# Nanobody design against a bacterial DUF5615 domain-containing protein

Target, a DUF5615 domain-containing protein: MKVYLDDDMDSNVLIGLLEKAGHKVVSPRAAGTRGQTDENHLRYAAEQGFVLLTANAVDFIELHQQWMSRRETHHGILIVYRENNPVQDMTLQEIAQAITRVERSGLGLENSYQNLNFWRGGGQA

Starting nanobody (VHH), numbered sequentially along the chain: QVQLQESGGGLVQAGGSLRLSCAASGSDISELQVGWYRQAPGKQREFVAISFLSRTEYAGSVKGRFTISRDNAKNTVYLQMNSLEPEDTAVYYCNVLTPIGNYWGQGTQVTVSA

Predicted starting complex, target first:
Amino acid sequence: MKVYLDDDMDSNVLIGLLEKAGHKVVSPRAAGTRGQTDENHLRYAAEQGFVLLTANAVDFIELHQQWMSRRETHHGILIVYRENNPVQDMTLQEIAQAITRVERSGLGLENSYQNLNFWRGGGQA
Amino acid sequence: QVQLQESGGGLVQAGGSLRLSCAASGSDISELQVGWYRQAPGKQREFVAISFLSRTEYAGSVKGRFTISRDNAKNTVYLQMNSLEPEDTAVYYCNVLTPIGNYWGQGTQVTVSA
Repeated sequence: MKVYLDDDMDSNVLIGLLEKAGHKVVSPRAAGTRGQTDENHLRYAAEQGFVLLTANAVDFIELHQQWMSRRETHHGILIVYRENNPVQDMTLQEIAQAITRVERSGLGLENSYQNLNFWRGGGQA
Repeated sequence: QVQLQESGGGLVQAGGSLRLSCAASGSDISELQVGWYRQAPGKQREFVAISFLSRTEYAGSVKGRFTISRDNAKNTVYLQMNSLEPEDTAVYYCNVLTPIGNYWGQGTQVTVSA
């Protein structure tokens, strides 16, 4: 999968795990988009053919709704939900594995957002 | 597939309260993402609230006044709306996000009179 990280997901460890799993990854540091708005991150991902990975659910759900109403398109948004609890939150390895499971599932991500936590244990009904 | 049936809408005076309900069938919502959205006439559908496991999130315009909750035993989602304002007038939609798609209710009208 081609994955663009927003600023909150920009981790060298996560990048390495995603690349080892066979994903193509772009960080804001590599793209020159560091510190830009959430909309600029989504626009970069959309223009370059990337799925956006974020931990900022509210802002990207709102942005997604705005884009759909304006008939703008993107290649998908994957959202990691965190409770700031290392026991309950997905590890970076679990995030990378969940992304691979989404890809293997054949789920279409075009113009949609998905809760990545559903895929922590192989997806939920 | 998930089927959603909303209820609890109606006419209320400004400053009043309403409680919306959304009964889900066809899937257990306990580990799913659930939410509420609204659409005023001539406006875009907007996010109101979401719940996933122990996490809740709110739009800035409703934070502190609205509370999303659920009763997993009844497979039901609630929206408690307090301190209602005329700007809260809209059709309110229940939403359930699953691994295979988004599911929406038919909407329930909320009208807040001055």

All structures and outcomes here came from computational prediction, and no affinity was measured.

Candidate 1. The I100Y variant showed better predicted binding than the starting design. In the binder's CDR3, I100 had only grazed target L107. The tyrosine lay against target W119 and Q124 and hydrogen-bonded to the Q124 backbone, so its larger ring and hydroxyl apparently reached surface that isoleucine had left unused. This variant became the incumbent, the best design so far.

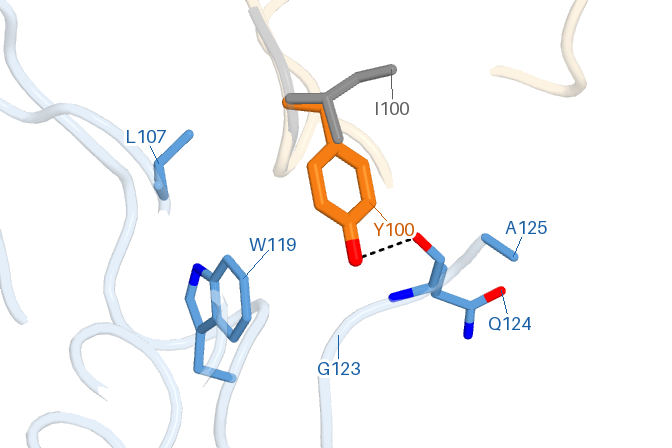
I100Y near target L107, W119 and Q124, with the old side chain in gray, the new one in orange and target residues in blue. Only one of the repeated predictions is pictured each time, with dashes for its possible hydrogen bonds; the discussion ignores those that don't recur across predictions.

Candidate 2. For the L97I variant, binding to the target probably deteriorated sharply. L97, in CDR3, had rested against the aromatic rings of target Y113 and F118, whereas the variant could not be placed reliably on the target. Isoleucine is as hydrophobic as leucine but branches nearer the backbone, which suggested that shape mattered here.

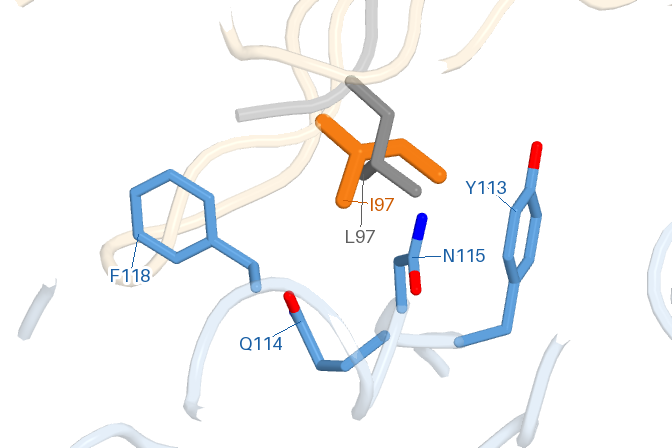
L97I beside target Y113 and F118.

Candidate 3. Introduced into the incumbent, L32I and P99L produced a large predicted loss in binding, leaving the binding mode uncertain. L32 in CDR1 had touched target F118. P99 in CDR3 had sat against target F118 and W119, with a backbone hydrogen bond to Q114. Both replacements reshaped the surface facing F118, and their effects could not be separated.

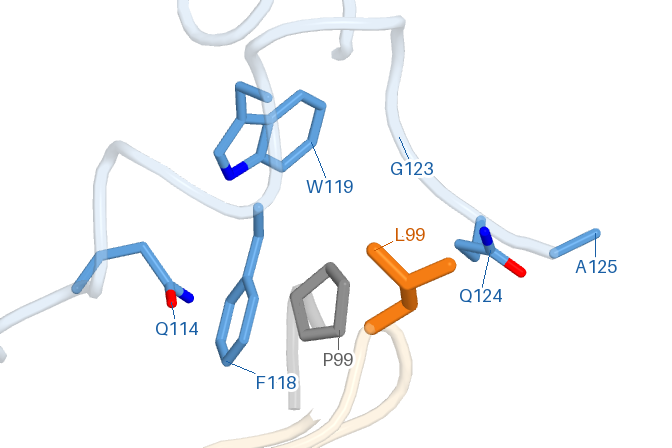
P99L, overlaid on the incumbent's pose, with target Q114, F118 and W119.

Candidate 4. The Q33L variant, set against the incumbent, was predicted to be a much weaker binder. Q33, in CDR1, had leaned on target Y81 and hydrogen-bonded to Y81 and N115. Leucine offers similar bulk but no polar group, so the loss of those bonds plausibly explained why no dependable complex emerged.

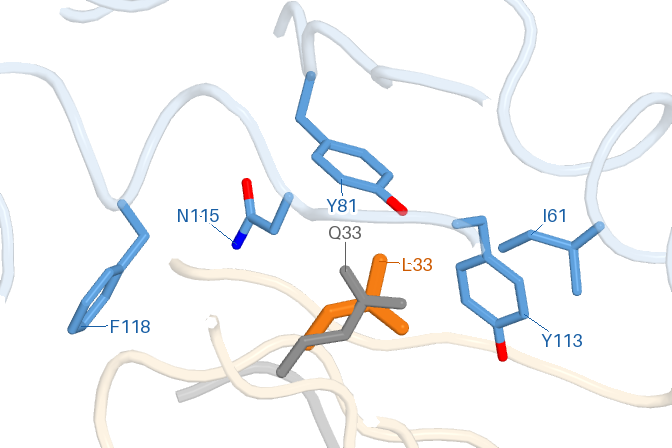
Q33L among target Y81, Y113 and N115.

Candidate 5. Carrying Q33T, the binder was severely impaired in modelled binding relative to the incumbent, and its placement was unresolved. Threonine can form hydrogen bonds, but its hydroxyl sits close to the backbone. It was probably too short to reach target Y81 and N115 as glutamine had.

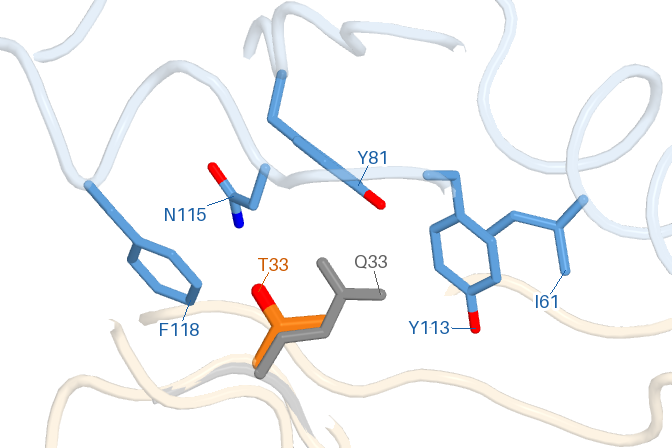
Q33T, overlaid on the incumbent's pose, with target Y81 and N115.

Candidate 6. The variant with Q33N and S54G showed far poorer predicted binding and no reliable docking arrangement. Asparagine kept the amide that had engaged target Y81 and N115, but on a shorter side chain. In CDR2, glycine removed the hydroxyl with which S54 had bonded to target E83. Insufficient reach at position 33 would fit the threonine result, although either replacement could have contributed.

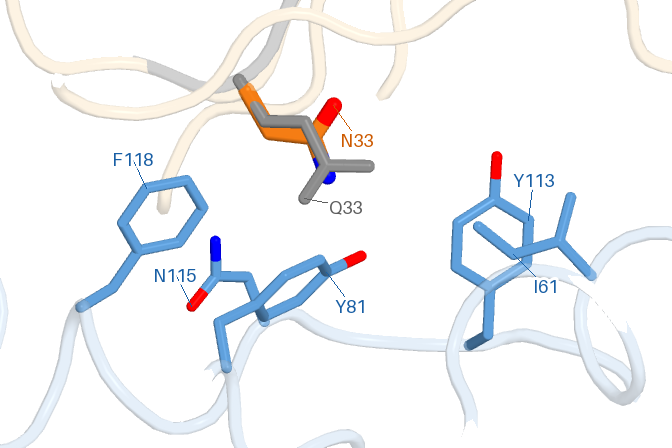
Q33N, overlaid on the incumbent's pose, near target Y81 and N115.

Candidate 7. For the variant with L32R and P99F, binding probably deteriorated greatly. Arginine put a charge where L32 had met the hydrophobic ring of target F118, while phenylalanine put a bulky, rotatable group where the compact P99 had met F118 and W119. Either might have disrupted this patch, and the modelled complex was too uncertain to show new contacts.

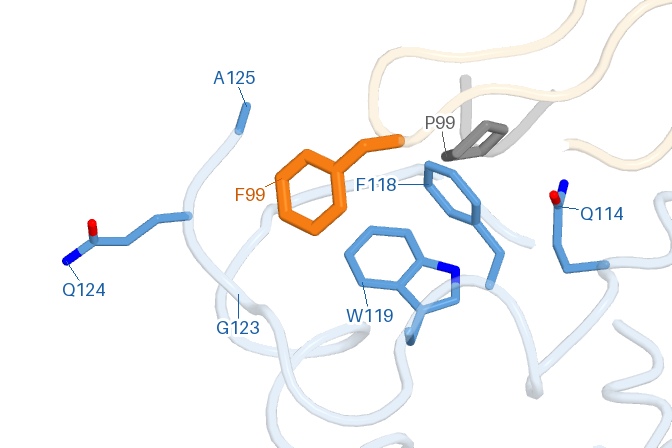
P99F with target Q114, F118 and W119.

Candidate 8. Introduced together, L32I and F52M produced a steep fall in predicted binding, with no trustworthy placement on the target. F52, in CDR2, had spanned target Y81, N115, N117 and F118, and flexible methionine may have been a poor substitute for its flat ring. Because the binder's L32 contact with F118 was also altered, the loss could not be assigned to F52M alone.

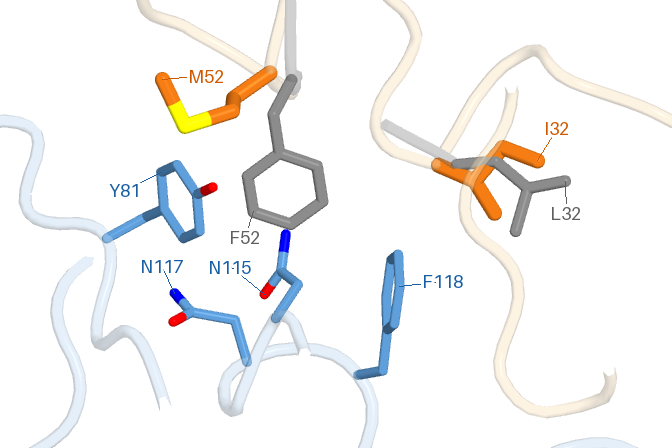
F52M and L32I, overlaid on the incumbent's pose, with target Y81, N115, N117 and F118.

Candidate 9. The variant with T98L and N102F, set against the incumbent, was expected to bind far more weakly. Both positions lie in CDR3, where T98 had made a backbone hydrogen bond to target Q114 and N102 had only brushed target Y113. Exchanging these small polar residues for larger hydrophobic ones may have disturbed the loop, but no credible complex was available to show how.

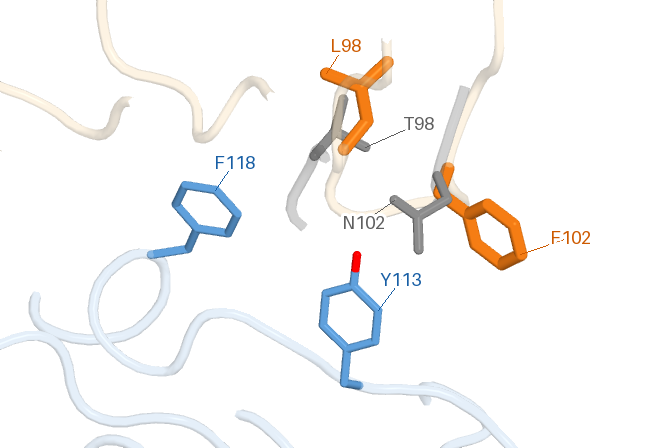
N102F and T98L, overlaid on the incumbent's pose, near target Y113 and F118.

Candidate 10. Carrying Q33F, the binder was heavily impaired in predicted binding and lacked a well-defined position on the target. An aromatic ring might seem a natural partner for target Y81, but it could not reproduce glutamine's hydrogen bonds to Y81 and N115, and it may have crowded the site. As with leucine, hydrophobic bulk appeared to be no substitute for polar contacts.

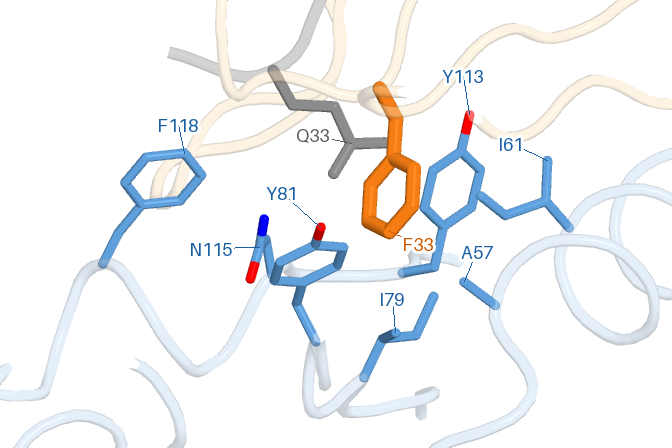
Q33F among target I61, Y81, Y113 and N115.

Candidate 11. The S54N variant showed essentially unchanged predicted binding. The serine's hydrogen bond to target E83 gave way to glancing contacts between the asparagine and target E83 and Q88, while binder P99 picked up contact with target Q124. The serine's bond therefore seemed dispensable, at least with another small polar residue there. With no clear gain, the incumbent kept S54.

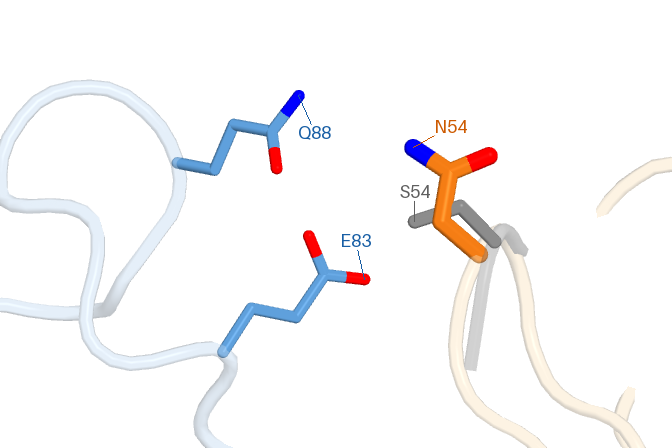
S54N beside target E83 and Q88.

Candidate 12. For the P99S variant, binding probably deteriorated drastically, and no convincing complex formed in the model. Serine lacked both the hydrophobic ring that had met target F118 and W119 and proline's restraint on the backbone that bonded to Q114. This replacement showed that a change at position 99 could suffice for a large loss. With the leucine and phenylalanine variants, it suggested a need for proline's particular shape and rigidity.

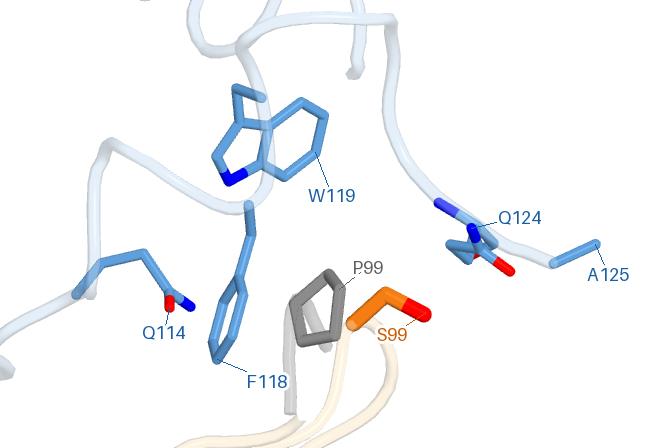
P99S, overlaid on the incumbent's pose, with target Q114, F118 and W119.

Candidate 13. Introduced alone, T98L produced a large loss in predicted binding and left the binder's placement in doubt, so N102F had not been necessary for the drop in candidate 9. The contacts did not explain this, since T98 had bonded to target Q114 through its backbone, which leucine shares. The threonine side chain may have helped to hold CDR3 in shape.

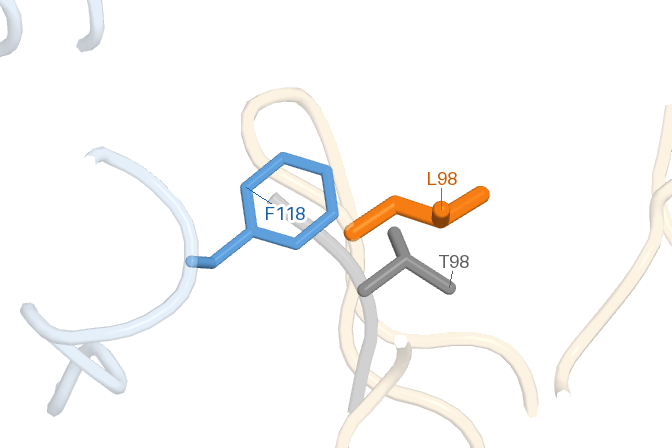
T98L near target F118.

Candidate 14. The variant with I50Q and R55M, set against the incumbent, was a much weaker binder in the prediction, with no settled binding mode. In CDR2, I50 had touched target Y81, while R55 had lain along Y81 and E83 and hydrogen-bonded to the R82 backbone. Glutamine made a hydrophobic contact polar, and methionine removed the arginine's charge and side-chain hydrogen-bond donors. Either could have loosened the hold on this target loop.

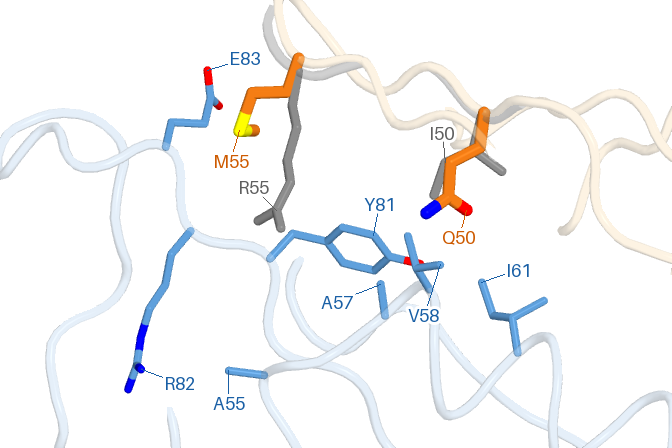
R55M and I50Q, overlaid on the incumbent's pose, with target Y81, R82 and E83.

Candidate 15. Carrying E31V, the binder was impaired in predicted binding, though less severely than in the preceding candidate. E31, in CDR1, had made only marginal contact with target F118. The valine instead met A125, the last residue of the target chain, as did binder P99. These added contacts did not account for the decline, but a chain end is often mobile and may have offered little support.

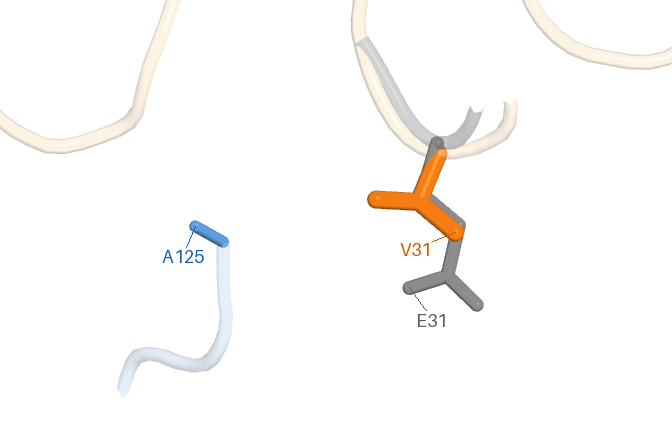
E31V beside target A125.

Candidate 16. The L97V variant showed much poorer predicted binding and could not be docked with any certainty. Valine is shorter than leucine and, like isoleucine, branches next to the backbone. The results for both replacements suggested that leucine's more distant branch was needed to fit against target Y113 and F118.

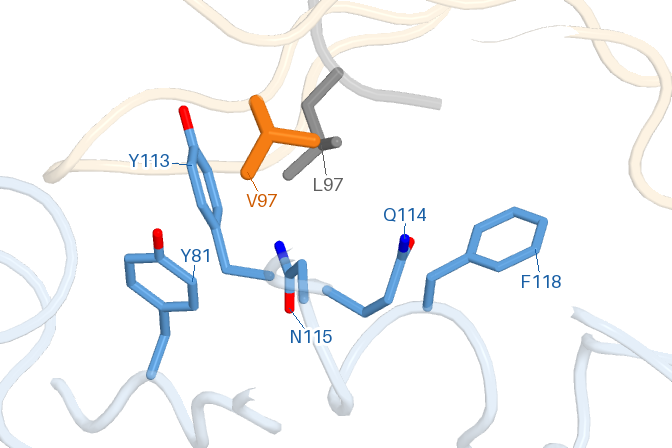
L97V with target Y113, Q114 and F118.

Candidate 17. For the I50L variant, binding to the target probably improved greatly. This CDR2 position lay against target Y81 both before and after the replacement, so no new partner explained the gain. Moving the branch outward may have let the side chain settle more comfortably against the tyrosine ring while staying hydrophobic. The variant, now carrying I100Y and I50L, became the incumbent.

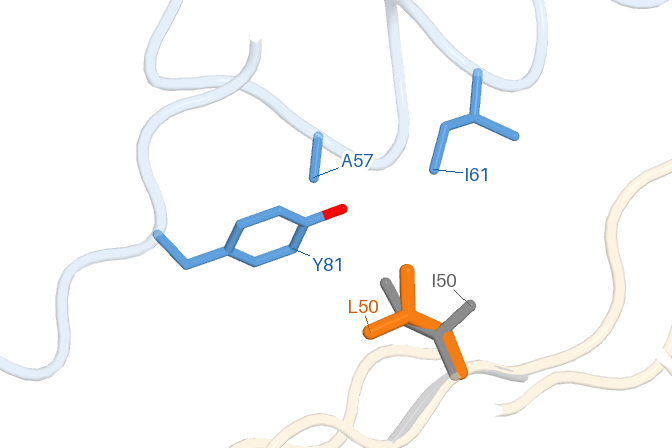
I50L with target A57, I61 and Y81.

Candidate 18. Introduced into the incumbent, Q33E and E57Y produced a gain in predicted binding. Glutamate preserved glutamine's length, its contact with target Y81 and its hydrogen bonds to Y81 and N115, and added a bond to target Y113. In CDR2, Y57 kept the contact that E57 had made with target V58 and also reached Y81. Elsewhere, binder R55 gained a hydrogen bond to the target's E83 backbone, and binder Y100 settled against target W119. A carboxylate suits tyrosine hydroxyls and an aromatic ring suits the V58 and Y81 surface, but neither replacement was tested alone. Both were carried into the new incumbent.

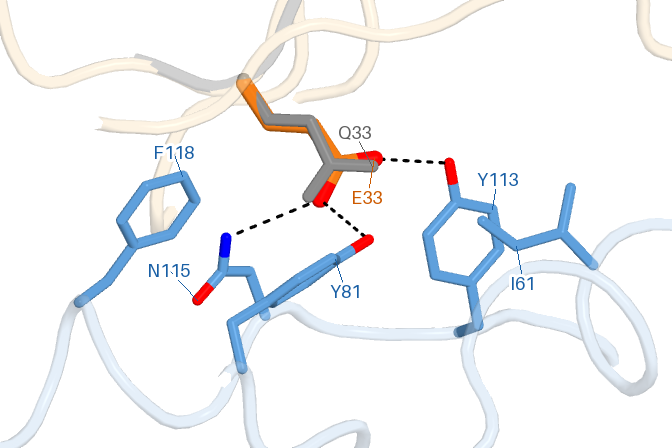
Q33E among target Y81, Y113 and N115.

Candidate 19. The variant with E33K and F52V, set against the incumbent, was predicted to be a far weaker binder and adopted a different pose. K33 abandoned the glutamate's partners, target Y81, Y113 and N115, and instead lay against F118 and bonded to the backbones of F118 and R120. V52 made no lasting target contact, whereas F52 had spanned Y81, N115, N117 and F118. Charge reversal and loss of the ring may both have dislodged the binder, and the incumbent was retained.

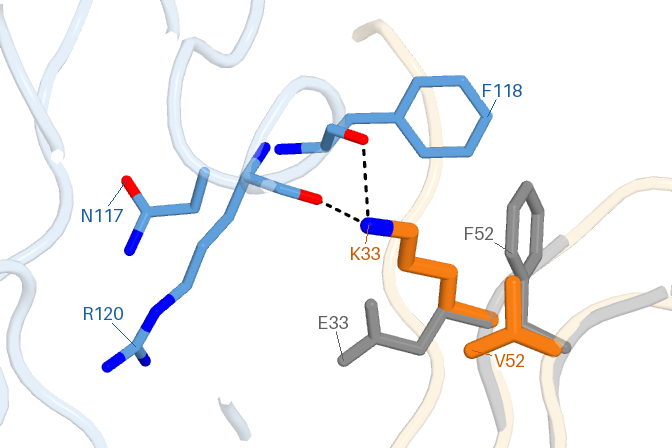
E33K and F52V with target N117, F118 and R120, with the incumbent overlaid on the variant's pose.

The best design overall was candidate 18, carrying Q33E, I50L, E57Y and I100Y. Its interface was modelled with confidence, and its predicted binding was far better than that of the starting design.

Final nanobody: QVQLQESGGGLVQAGGSLRLSCAASGSDISELEVGWYRQAPGKQREFVALSFLSRTYYAGSVKGRFTISRDNAKNTVYLQMNSLEPEDTAVYYCNVLTPYGNYWGQGTQVTVSA

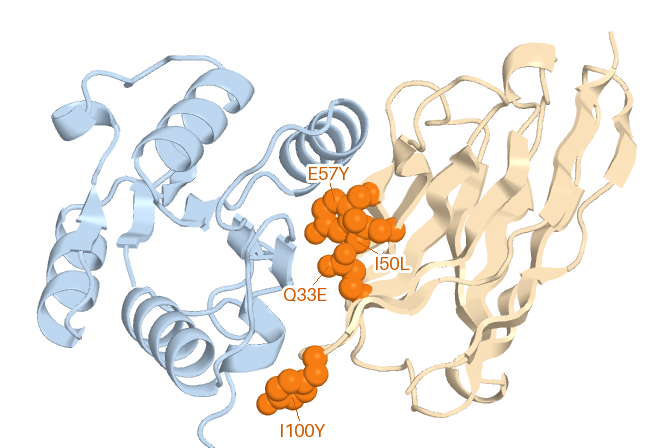
The whole final complex, with the target in pale blue, the binder in pale orange and the side chains that differ from the start as orange spheres.

The predictions favored a binder that surrounded target Y81 with both polar and hydrophobic groups. Binder position 33 appeared to need a hydrogen-bond acceptor of glutamine's length, and the glutamate in the best design reached target Y81, Y113 and N115. Around it, leucine was preferred to isoleucine at position 50, while aromatic F52 and Y57 also lay against Y81. Binder R55 bonded to the backbone of the adjoining target loop, and position 54 accepted serine or asparagine.

On the aromatic surface formed by target Y113, F118 and W119, the predictions favored leucine at binder position 97, threonine at 98, proline at 99 and tyrosine at 100, with L32 beside F118. The framework residues Y37, Q44, R45 and F47 covered the helical surface from target V58 to S69, but were never varied.

The replacements to avoid, according to the predictions, were short or hydrophobic side chains at binder position 33, isoleucine or valine at 97, leucine at 98, loss of the proline at 99 and valine at 31. Lysine at 33 and changes to L32, F52 or R55 also warranted caution, although they appeared only in paired replacements.